# Substitutions in a nanobody modelled against an Enterobacteriaceae transferase

The surface covered by the nanobody consisted of several strands and adjoining loops of a transferase from Enterobacteriaceae, with hydrophobic side chains lying among acidic and basic ones. All structures and binding outcomes described here were computed, and none was measured.

Target sequence: MLHAYEYAIVEGNCVLKHHVLIGGNAVVRGEPILLDEHVVIQGESRISGAVIIENHVELTDHAVVEAFDGDTVHVRGPKVINGEERITRTPLAGLL

Starting nanobody: QVQLQESGGGLVQAGGSLRLSCAASGTIDSDYFMGWYRQAPGKQREWVAGILDRGFELYADFVKGRFTISRDNAKNTVFLQMNSLKPEDTAVYYCNRNKPNYYGGRNPWGKGTQVTVSS

In silico complex, binder last:
């Protein structure tokens, strides 16, 4: 059972499968987005771009998972992403 | 080190079909996501379809059942069957792979394979 909660935003091509919760002020926006198997996205966390998250993953606080420029970011749990953590596939010149 | 090579593109009339191939060289384990992407002139590269290591298939909304992704592990090849092609499908098509929980560096892109759909 799975639904976006009152202030959460879910846009784009999102496939939500087993045991996914999106709540709080979370923003999930991208294509494709696959969330499957006990994924909880809450707080003011953000997911953008082509993102796959699966297998007991929780995003809270101001966590960010994002992909750019046609890349895909794939997070496979178990994992908790919180605070100000940012997971991104580094299409930027991750120079430093 | 894995290298990917796209093939199967060409010129086809609207409504026609093409089958793209993404052949990998070297030893490939099976725990990765393989995706097809495309880029038309002057546009950003966009995701088209993907297949997870556990076999689950994902498609961009514009595909609408026209394309089918598949994997042949014996040949280390991923295919994109494209049916009911439209002029807006004209682009260079690329494949790429993404390992779960790997976030280092930009994926190297190959030359791709040109698909041109005439009206």
């Amino acid at each position: 059972m799975l639904h976006a909660y009152e202030y959460a935003i879910v846009e784009g091509n999102c496939v939500l499968k087993h045991h996914v919760l999106i709540g709080g002020n979370a923003v999930v926006r991208g294509e494709p987005i696959l969330l499957d198997e006990h994924v909880v996205i809450q707080g003011e966390s953000r997911i953008s771009g082509a993102v796959i998250i699966e297998n007991h993953v929780e995003l809270t606080d101001h966590a960010v998972v994002e992909a750019f420029d046609g890349d895909t970011v794939h997070v496979r749990g178990p994992k908790v992403i919180n605070g100000e953590e940012r997971i991104t596939r580094t299409p930027l010149a991750g120079l430093l | 080190q894995v290298q990917l090579q796209e093939s199967g593109g060409g010129l086809v009339q609207a409504g026609g079909s093409l089958r793209l191939s993404c052949a990998a060289s070297g030893t490939i384990d099976s725990d990765y996501f393989m995706g097809w992407y495309r880029q038309a002139p002057g546009k950003q590269r966009e995701w088209v379809a993907g297949i997870l290591d556990r076999g689950f298939e994902l498609y961009a909304d514009f595909v609408k059942g026209r394309f089918t992704i598949s994997r042949d592990n014996a040949k280390n090849t991923v295919f994109l069957q494209m049916n009911s092609l439209k002029p807006e499908d004209t682009a260079v098509y690329y494949c790429n792979r993404n390992k779960p929980n790997y976030y280092g560096g930009r994926n190297p892109w190959g030359k791709g394979t040109q698909v041109t759909v005439s009206s």

Numbering is sequential along each chain and follows no antibody scheme. Residues belong to the binder unless labelled as the target's. Each trial was compared with the baseline, the best design up to that point.

## Trial 1: F33L, Y59D, Y103I

F33 in CDR1 packed on target I52 and T72, and the backbone of Y59 in CDR2 hydrogen-bonded to target N13. Y103 in CDR3 lay against target V73 and I87 and paired with the backbone of target T90. For this variant, the predicted strength of binding shrank. L33 kept its contacts, but D59 had no steady partner and I103 only grazed the target, suggesting that isoleucine filled the tyrosine's site poorly.

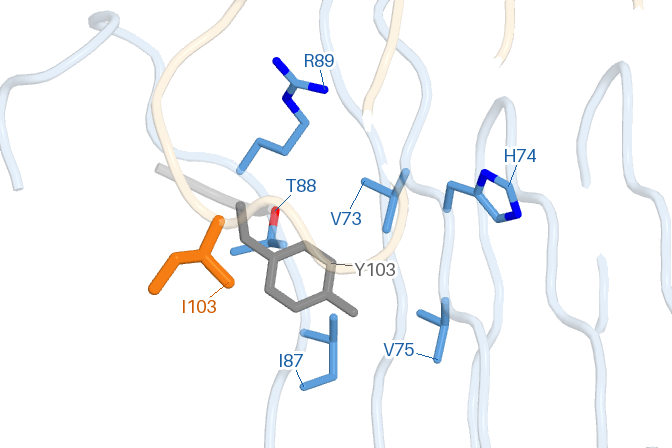
Y103I near target V73, I87 and R89, with the old side chain gray, the new one orange and target residues blue. Only one of the repeated predictions is pictured each time, with dashes for its possible hydrogen bonds; a bond that most other predictions lack is treated as absent in the text.

## Trial 2: D53Q, P100L, N101I

D53 in CDR2 formed a salt bridge with target R76, while P100 and N101 in CDR3 gripped target H74 and R76 through packing and backbone hydrogen bonds. The modelled bond with the target was far weaker than in the baseline. No reliable pose emerged, perhaps because all three substitutions disturbed the hold on target R76.

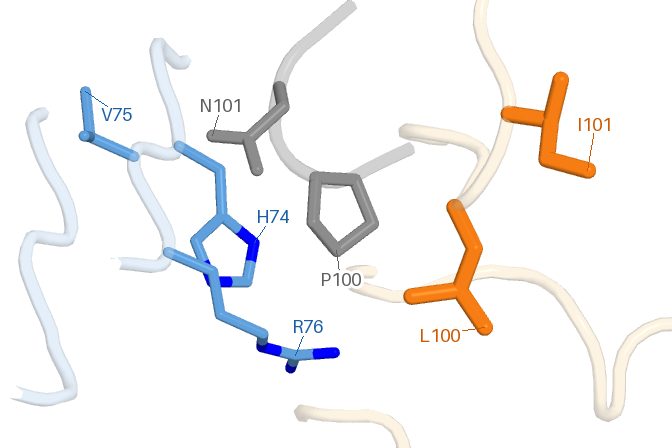
P100L and N101I, overlaid on the baseline pose, near target H74, V75 and R76.

## Trial 3: F33Y

F33 rested on target I52 and T72. Compared with the baseline, the binder carrying F33Y showed a gain in predicted affinity and became the new baseline. Y33 preserved the ring's packing. Elsewhere, framework D61 gained a hydrogen bond to target N13 and Y103 lost its backbone pairing with target T90. The added hydroxyl had no evident partner, so the contacts did not clearly explain the gain.

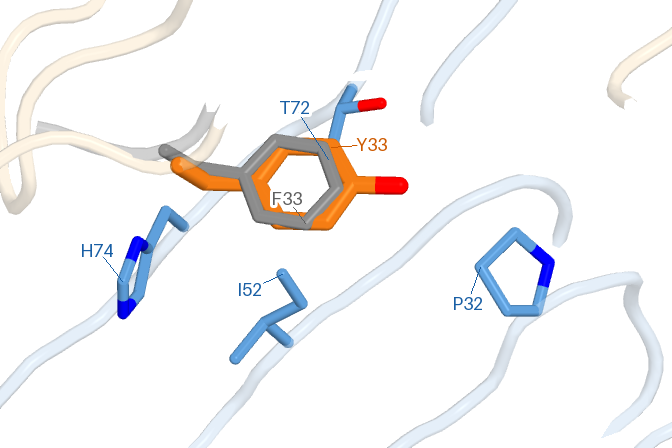
F33Y near target P32, I52, T72 and H74.

## Trial 4: F56R

F56 in CDR2 covered target V15, K17 and L34. In the models, F56R seemed to hurt binding. R56 formed a salt bridge with target D36 but sat near the like charge of target K17, and R54 lost its bridges to target D36 and E54. The new arginine probably competed with the existing one.

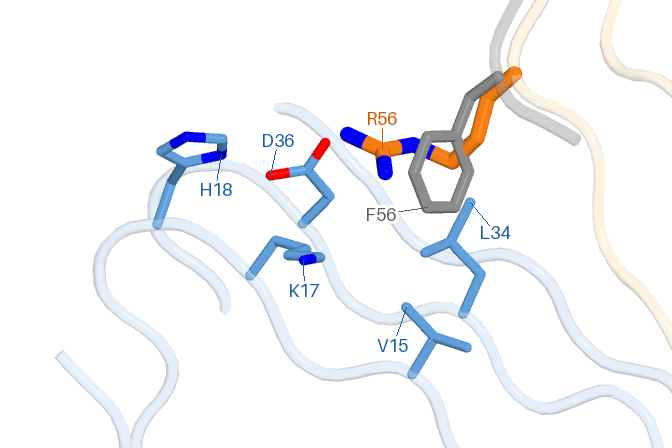
F56R near target K17, L34 and D36.

## Trial 5: Y33I, N98S, N101F

Y33 packed on target I52 and T72, N98 in CDR3 touched target T72 and hydrogen-bonded to target R89, and N101 bonded to the backbone of target H74 and R76. Predicted binding strength fell sharply. The variant could not be placed with confidence, and no single substitution could be blamed.

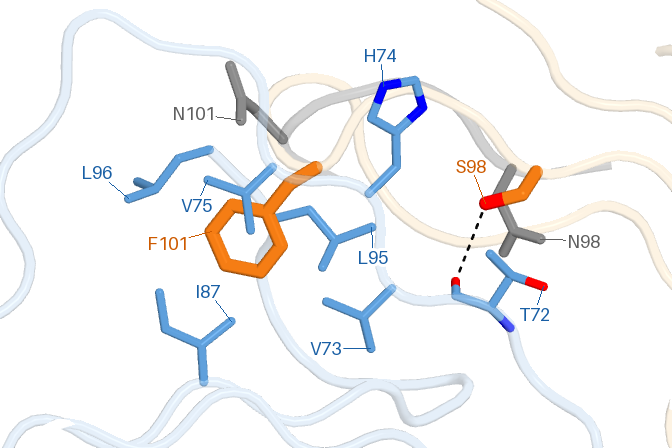
N101F and N98S near target T72, H74 and V75.

## Trial 6: R54D, P100S, G104T

R54 in CDR2 bridged target D36 and E54. In CDR3, P100 packed on target H74 and R76, and G104 brushed target R89. The computed bond was much weaker than the baseline's. The pose was unresolved, although an aspartate facing target carboxylates would plausibly be repelled.

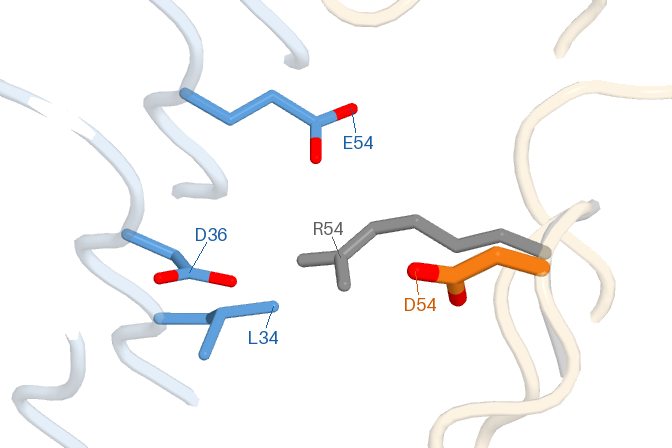
R54D, overlaid on the baseline pose, near target L34, D36 and E54.

## Trial 7: Y33K

The Y33 ring lay on target I52 and T72. The binder carrying Y33K showed a large loss of predicted affinity. No dependable pose remained, suggesting that a flexible, charged side chain could not replace a ring on this largely nonpolar patch.

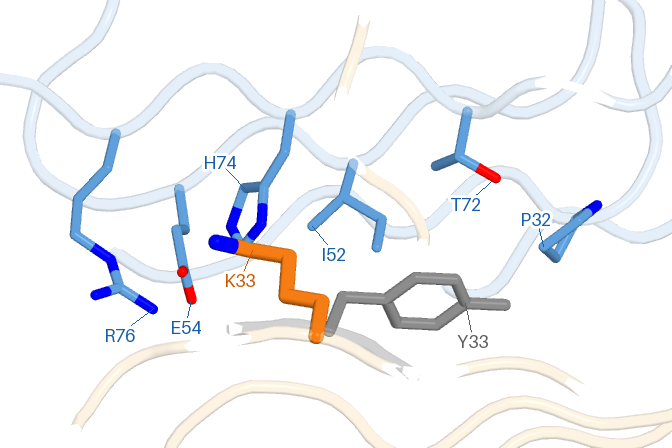
Y33K, overlaid on the baseline pose, near target I52, E54 and T72.

## Trial 8: Y33F, L58N, R106N

Y33 contacted target I52 and T72, L58 in CDR2 packed on target V15, P32 and L34, and R106 in CDR3 formed a salt bridge with target D71. Together, the substitutions appeared to hurt modelled binding. F33 retained only target I52, N58 scarcely reached target L34, and N106 bonded instead to the backbone of target L92. Lost packing and the lost charge pair may both have contributed.

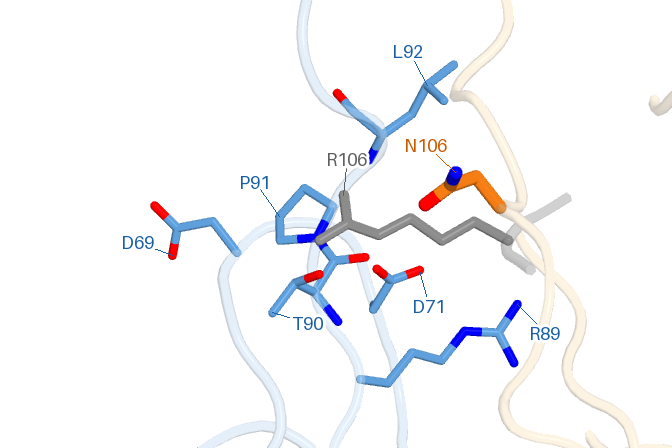
R106N near target D69, D71 and L92.

## Trial 9: R54N, K99P, N101D

R54 paired with target D36 and E54, K99 in CDR3 grazed target H74, and N101 held the backbone of target H74 and R76. The expected strength of binding dropped steeply. No credible pose was found. Removing the R54 charge or constraining CDR3 with another proline could have been responsible.

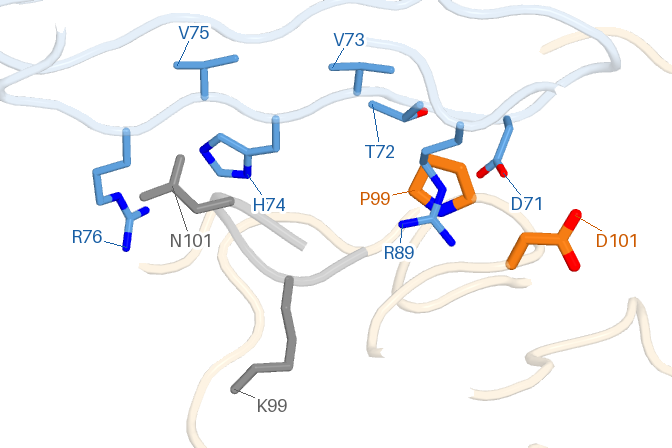
N101D and K99P, overlaid on the baseline pose, near target H74, V75 and R76.

## Trial 10: Y33H, R54A, Y59L

Y33 sat on target I52 and T72, R54 bridged target D36 and E54, and the Y59 backbone bonded to target N13. The predicted bond was far weaker than in the baseline. The pose was uncertain, but alanine could form no salt bridge, and histidine offered a smaller, more polar ring.

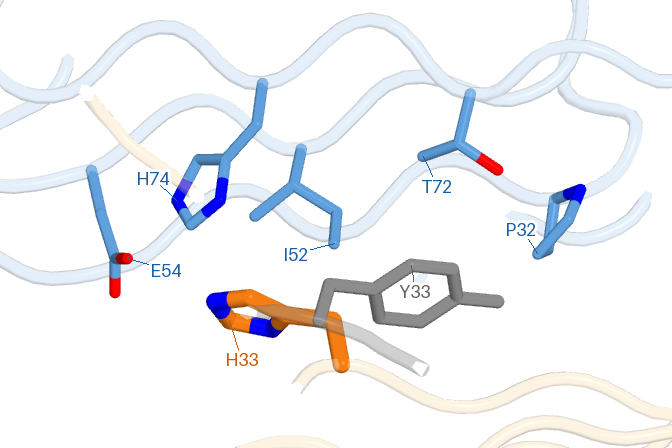
Y33H near target I52, E54 and T72.

## Trial 11: F56L, G105T, N107T

F56 packed on target V15, K17 and L34, while G105 and N107 in CDR3 lightly touched target R89. The binder carrying these substitutions gained predicted affinity and became the baseline. L56 kept target K17 and L34, T105 skimmed target R89, L92 and A93, and T107 had no steady contact. Leucine apparently sufficed for the hydrophobic patch, but the contacts did not account for the improvement.

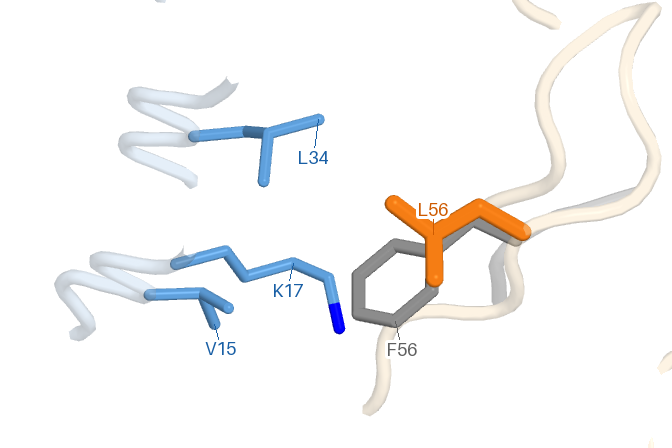
F56L near target V15, K17 and L34.

## Trial 12: L56R

L56 lay against target K17 and L34. In the models, L56R seemed to hurt binding badly. As in trial 4, R56 paired with target D36 and approached target K17 while R54 lost its salt bridges, reinforcing the inference that the arginines competed.

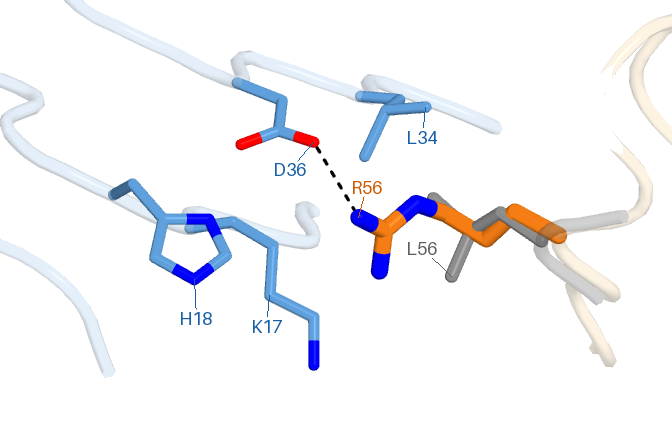
L56R near target K17, L34 and D36.

## Trial 13: Y32F, T105G

Y32 in CDR1 grazed target H74, and T105 made slight contact with target R89, L92 and A93. Predicted binding strength grew, and the variant became the baseline. F32 remained peripheral. The backbones of the restored G105 and of R106 hydrogen-bonded to target R89, and R106 also bonded to the backbone of target D69. Glycine may have let the loop settle closer, although its effect was not separated from that of Y32F.

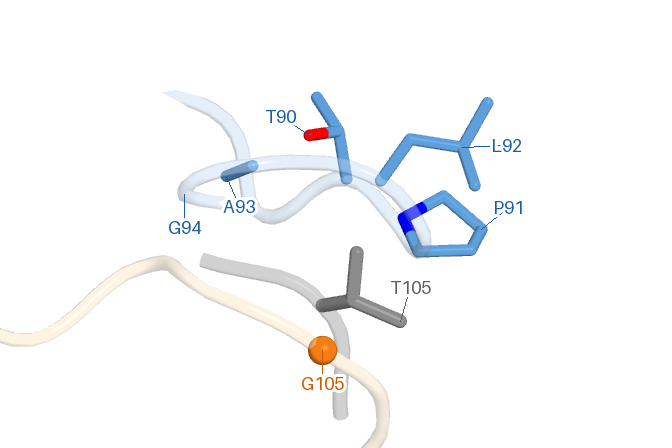
T105G near target T90, P91, L92 and A93.

## Trial 14: Y33V, Y103W

Y33 packed on target I52, and Y103 lay on target V73 and I87 while pairing with the backbone of target T90. The modelled bond was much weaker than the baseline's. V33 hardly reached target I52. W103 extended its packing to target H74 and V75 but lost the backbone pairing. Valine may have been too small, or tryptophan too bulky.

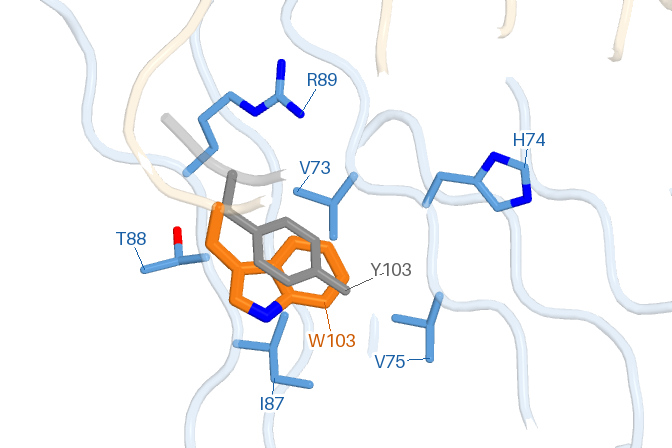
Y103W near target V73, H74, V75 and I87.

## Trial 15: L52Y

L52 in CDR2 packed on target L34. The binder carrying L52Y showed a large loss of computed affinity. Y52 added packing on target I52 and E54 and a hydrogen bond to the latter, but R54 lost its bridge to target D36 and N98 its hydrogen bond to target T72. The larger ring probably displaced neighbouring interactions.

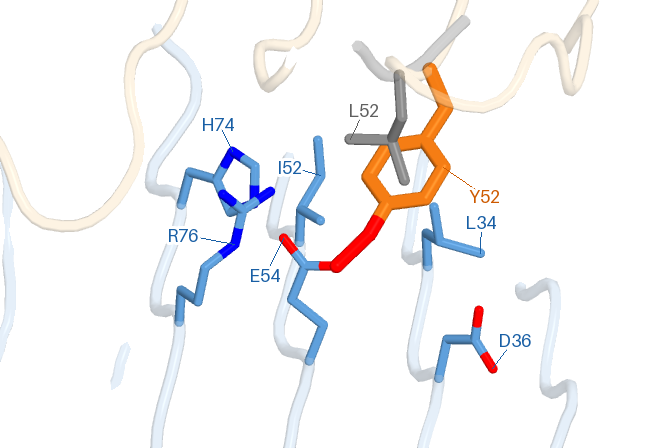
L52Y near target L34, D36, I52 and E54.

## Trial 16: R54I, L58P, R106W

R54 bridged target D36 and E54, L58 packed on target V15 and L34, and R106 engaged target D69, D71 and R89. The combination was predicted to hurt binding severely. No trustworthy pose was obtained. Both arginines' charge pairs were forfeited, and proline may also have distorted the strand at the end of CDR2.

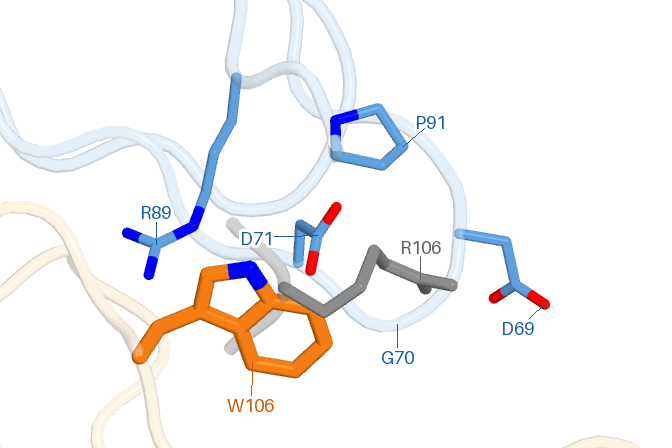
R106W, overlaid on the baseline pose, near target D69, D71 and R89.

## Trial 17: D53E, R54T

D53 paired with target R76, and R54 with target D36 and E54, though it also lay near target R76. The predicted strength of binding shrank greatly. E53 only brushed target R76 and T54 had no stable contact, suggesting that these charge pairs depended on geometry as well as charge.

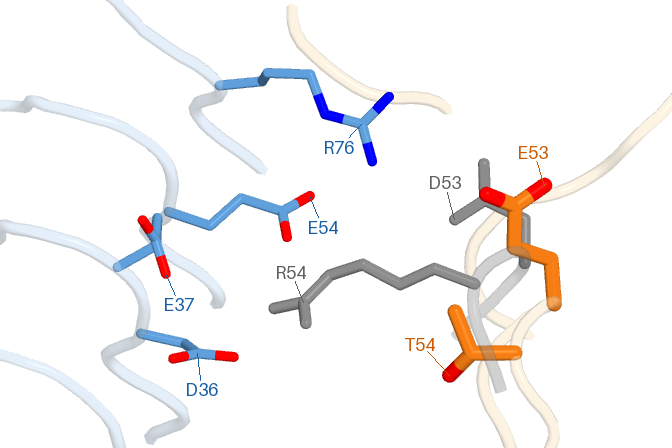
R54T and D53E near target D36, E54 and R76.

## Trial 18: R54N, L56Y

R54 bridged target D36 and E54, and L56 rested on target L34. The computed bond was far weaker than in the baseline. Y56 packed on target K17 and L34, but N54 found no steady partner. The extra packing apparently could not offset the missing salt bridges.

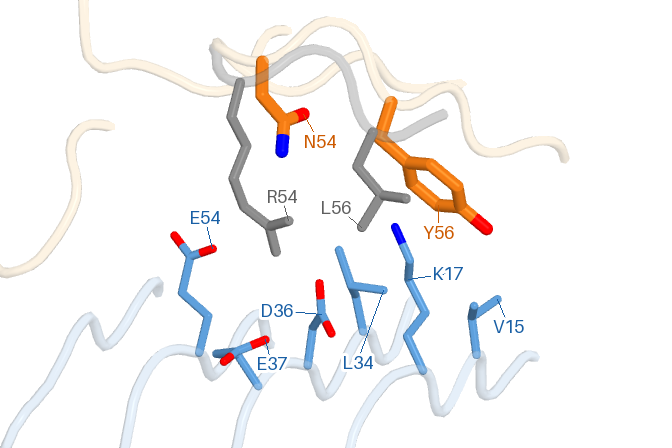
L56Y and R54N near target K17, L34, D36 and E54.

## Trial 19: Y59L, G105A

Y59 grazed target N13, and the G105 backbone hydrogen-bonded to target R89. The binder carrying both substitutions lost predicted affinity. L59 remained marginal, while A105 lost the hydrogen bond and R106 its bond to target D69. Even a methyl group may have hindered this turn, although G105A was not tested alone.

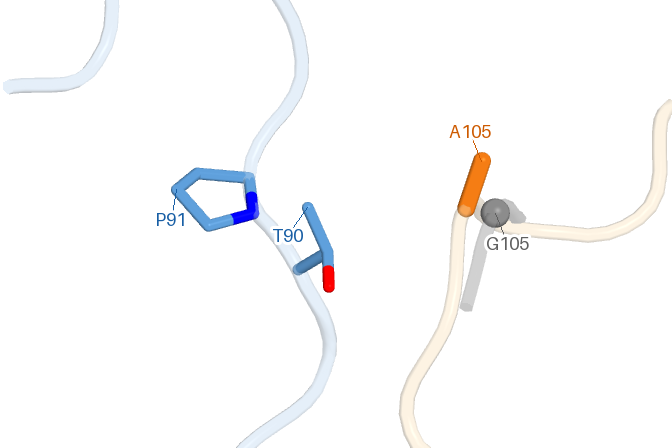
G105A near target T90 and P91.

## Final design and preferences of the target

The best design came from trial 13 and differed from the start by Y32F, F33Y, F56L and N107T. It had a confidently modelled interface and was predicted to bind far better than the starting nanobody.

Final sequence: QVQLQESGGGLVQAGGSLRLSCAASGTIDSDFYMGWYRQAPGKQREWVAGILDRGLELYADFVKGRFTISRDNAKNTVFLQMNSLKPEDTAVYYCNRNKPNYYGGRTPWGKGTQVTVSS

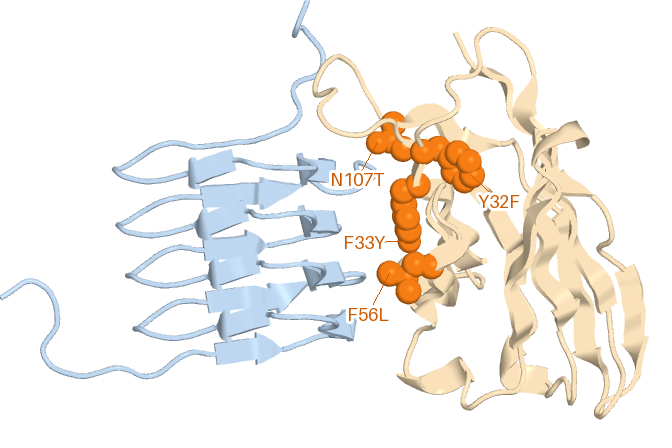
The final complex, with the target pale blue, the binder pale orange and side chains that differ from the start as orange spheres.

The predictions favored a large, uncharged ring at position 33 against target I52, preferably tyrosine, and leucines at 52, 56 and 58 around target L34. They also favored D53 opposite target R76 and R54 opposite target D36 and E54. Every variant replacing R54 fared far worse, although each carried other substitutions.

In CDR3, the models favored keeping P100 and N101 along target H74 and R76, Y103 on target V73 and I87, glycine at 105 for backbone bonding to target R89, and R106 beside target D71, where T107 also hydrogen-bonded in the final model. These preferences rested on combined substitutions.

The clearest features to avoid were lysine at 33, tyrosine at 52 and arginine at 56. At the latter two positions, new contacts came at the expense of R54 salt bridges, and the predictions favored preserving those charge pairs.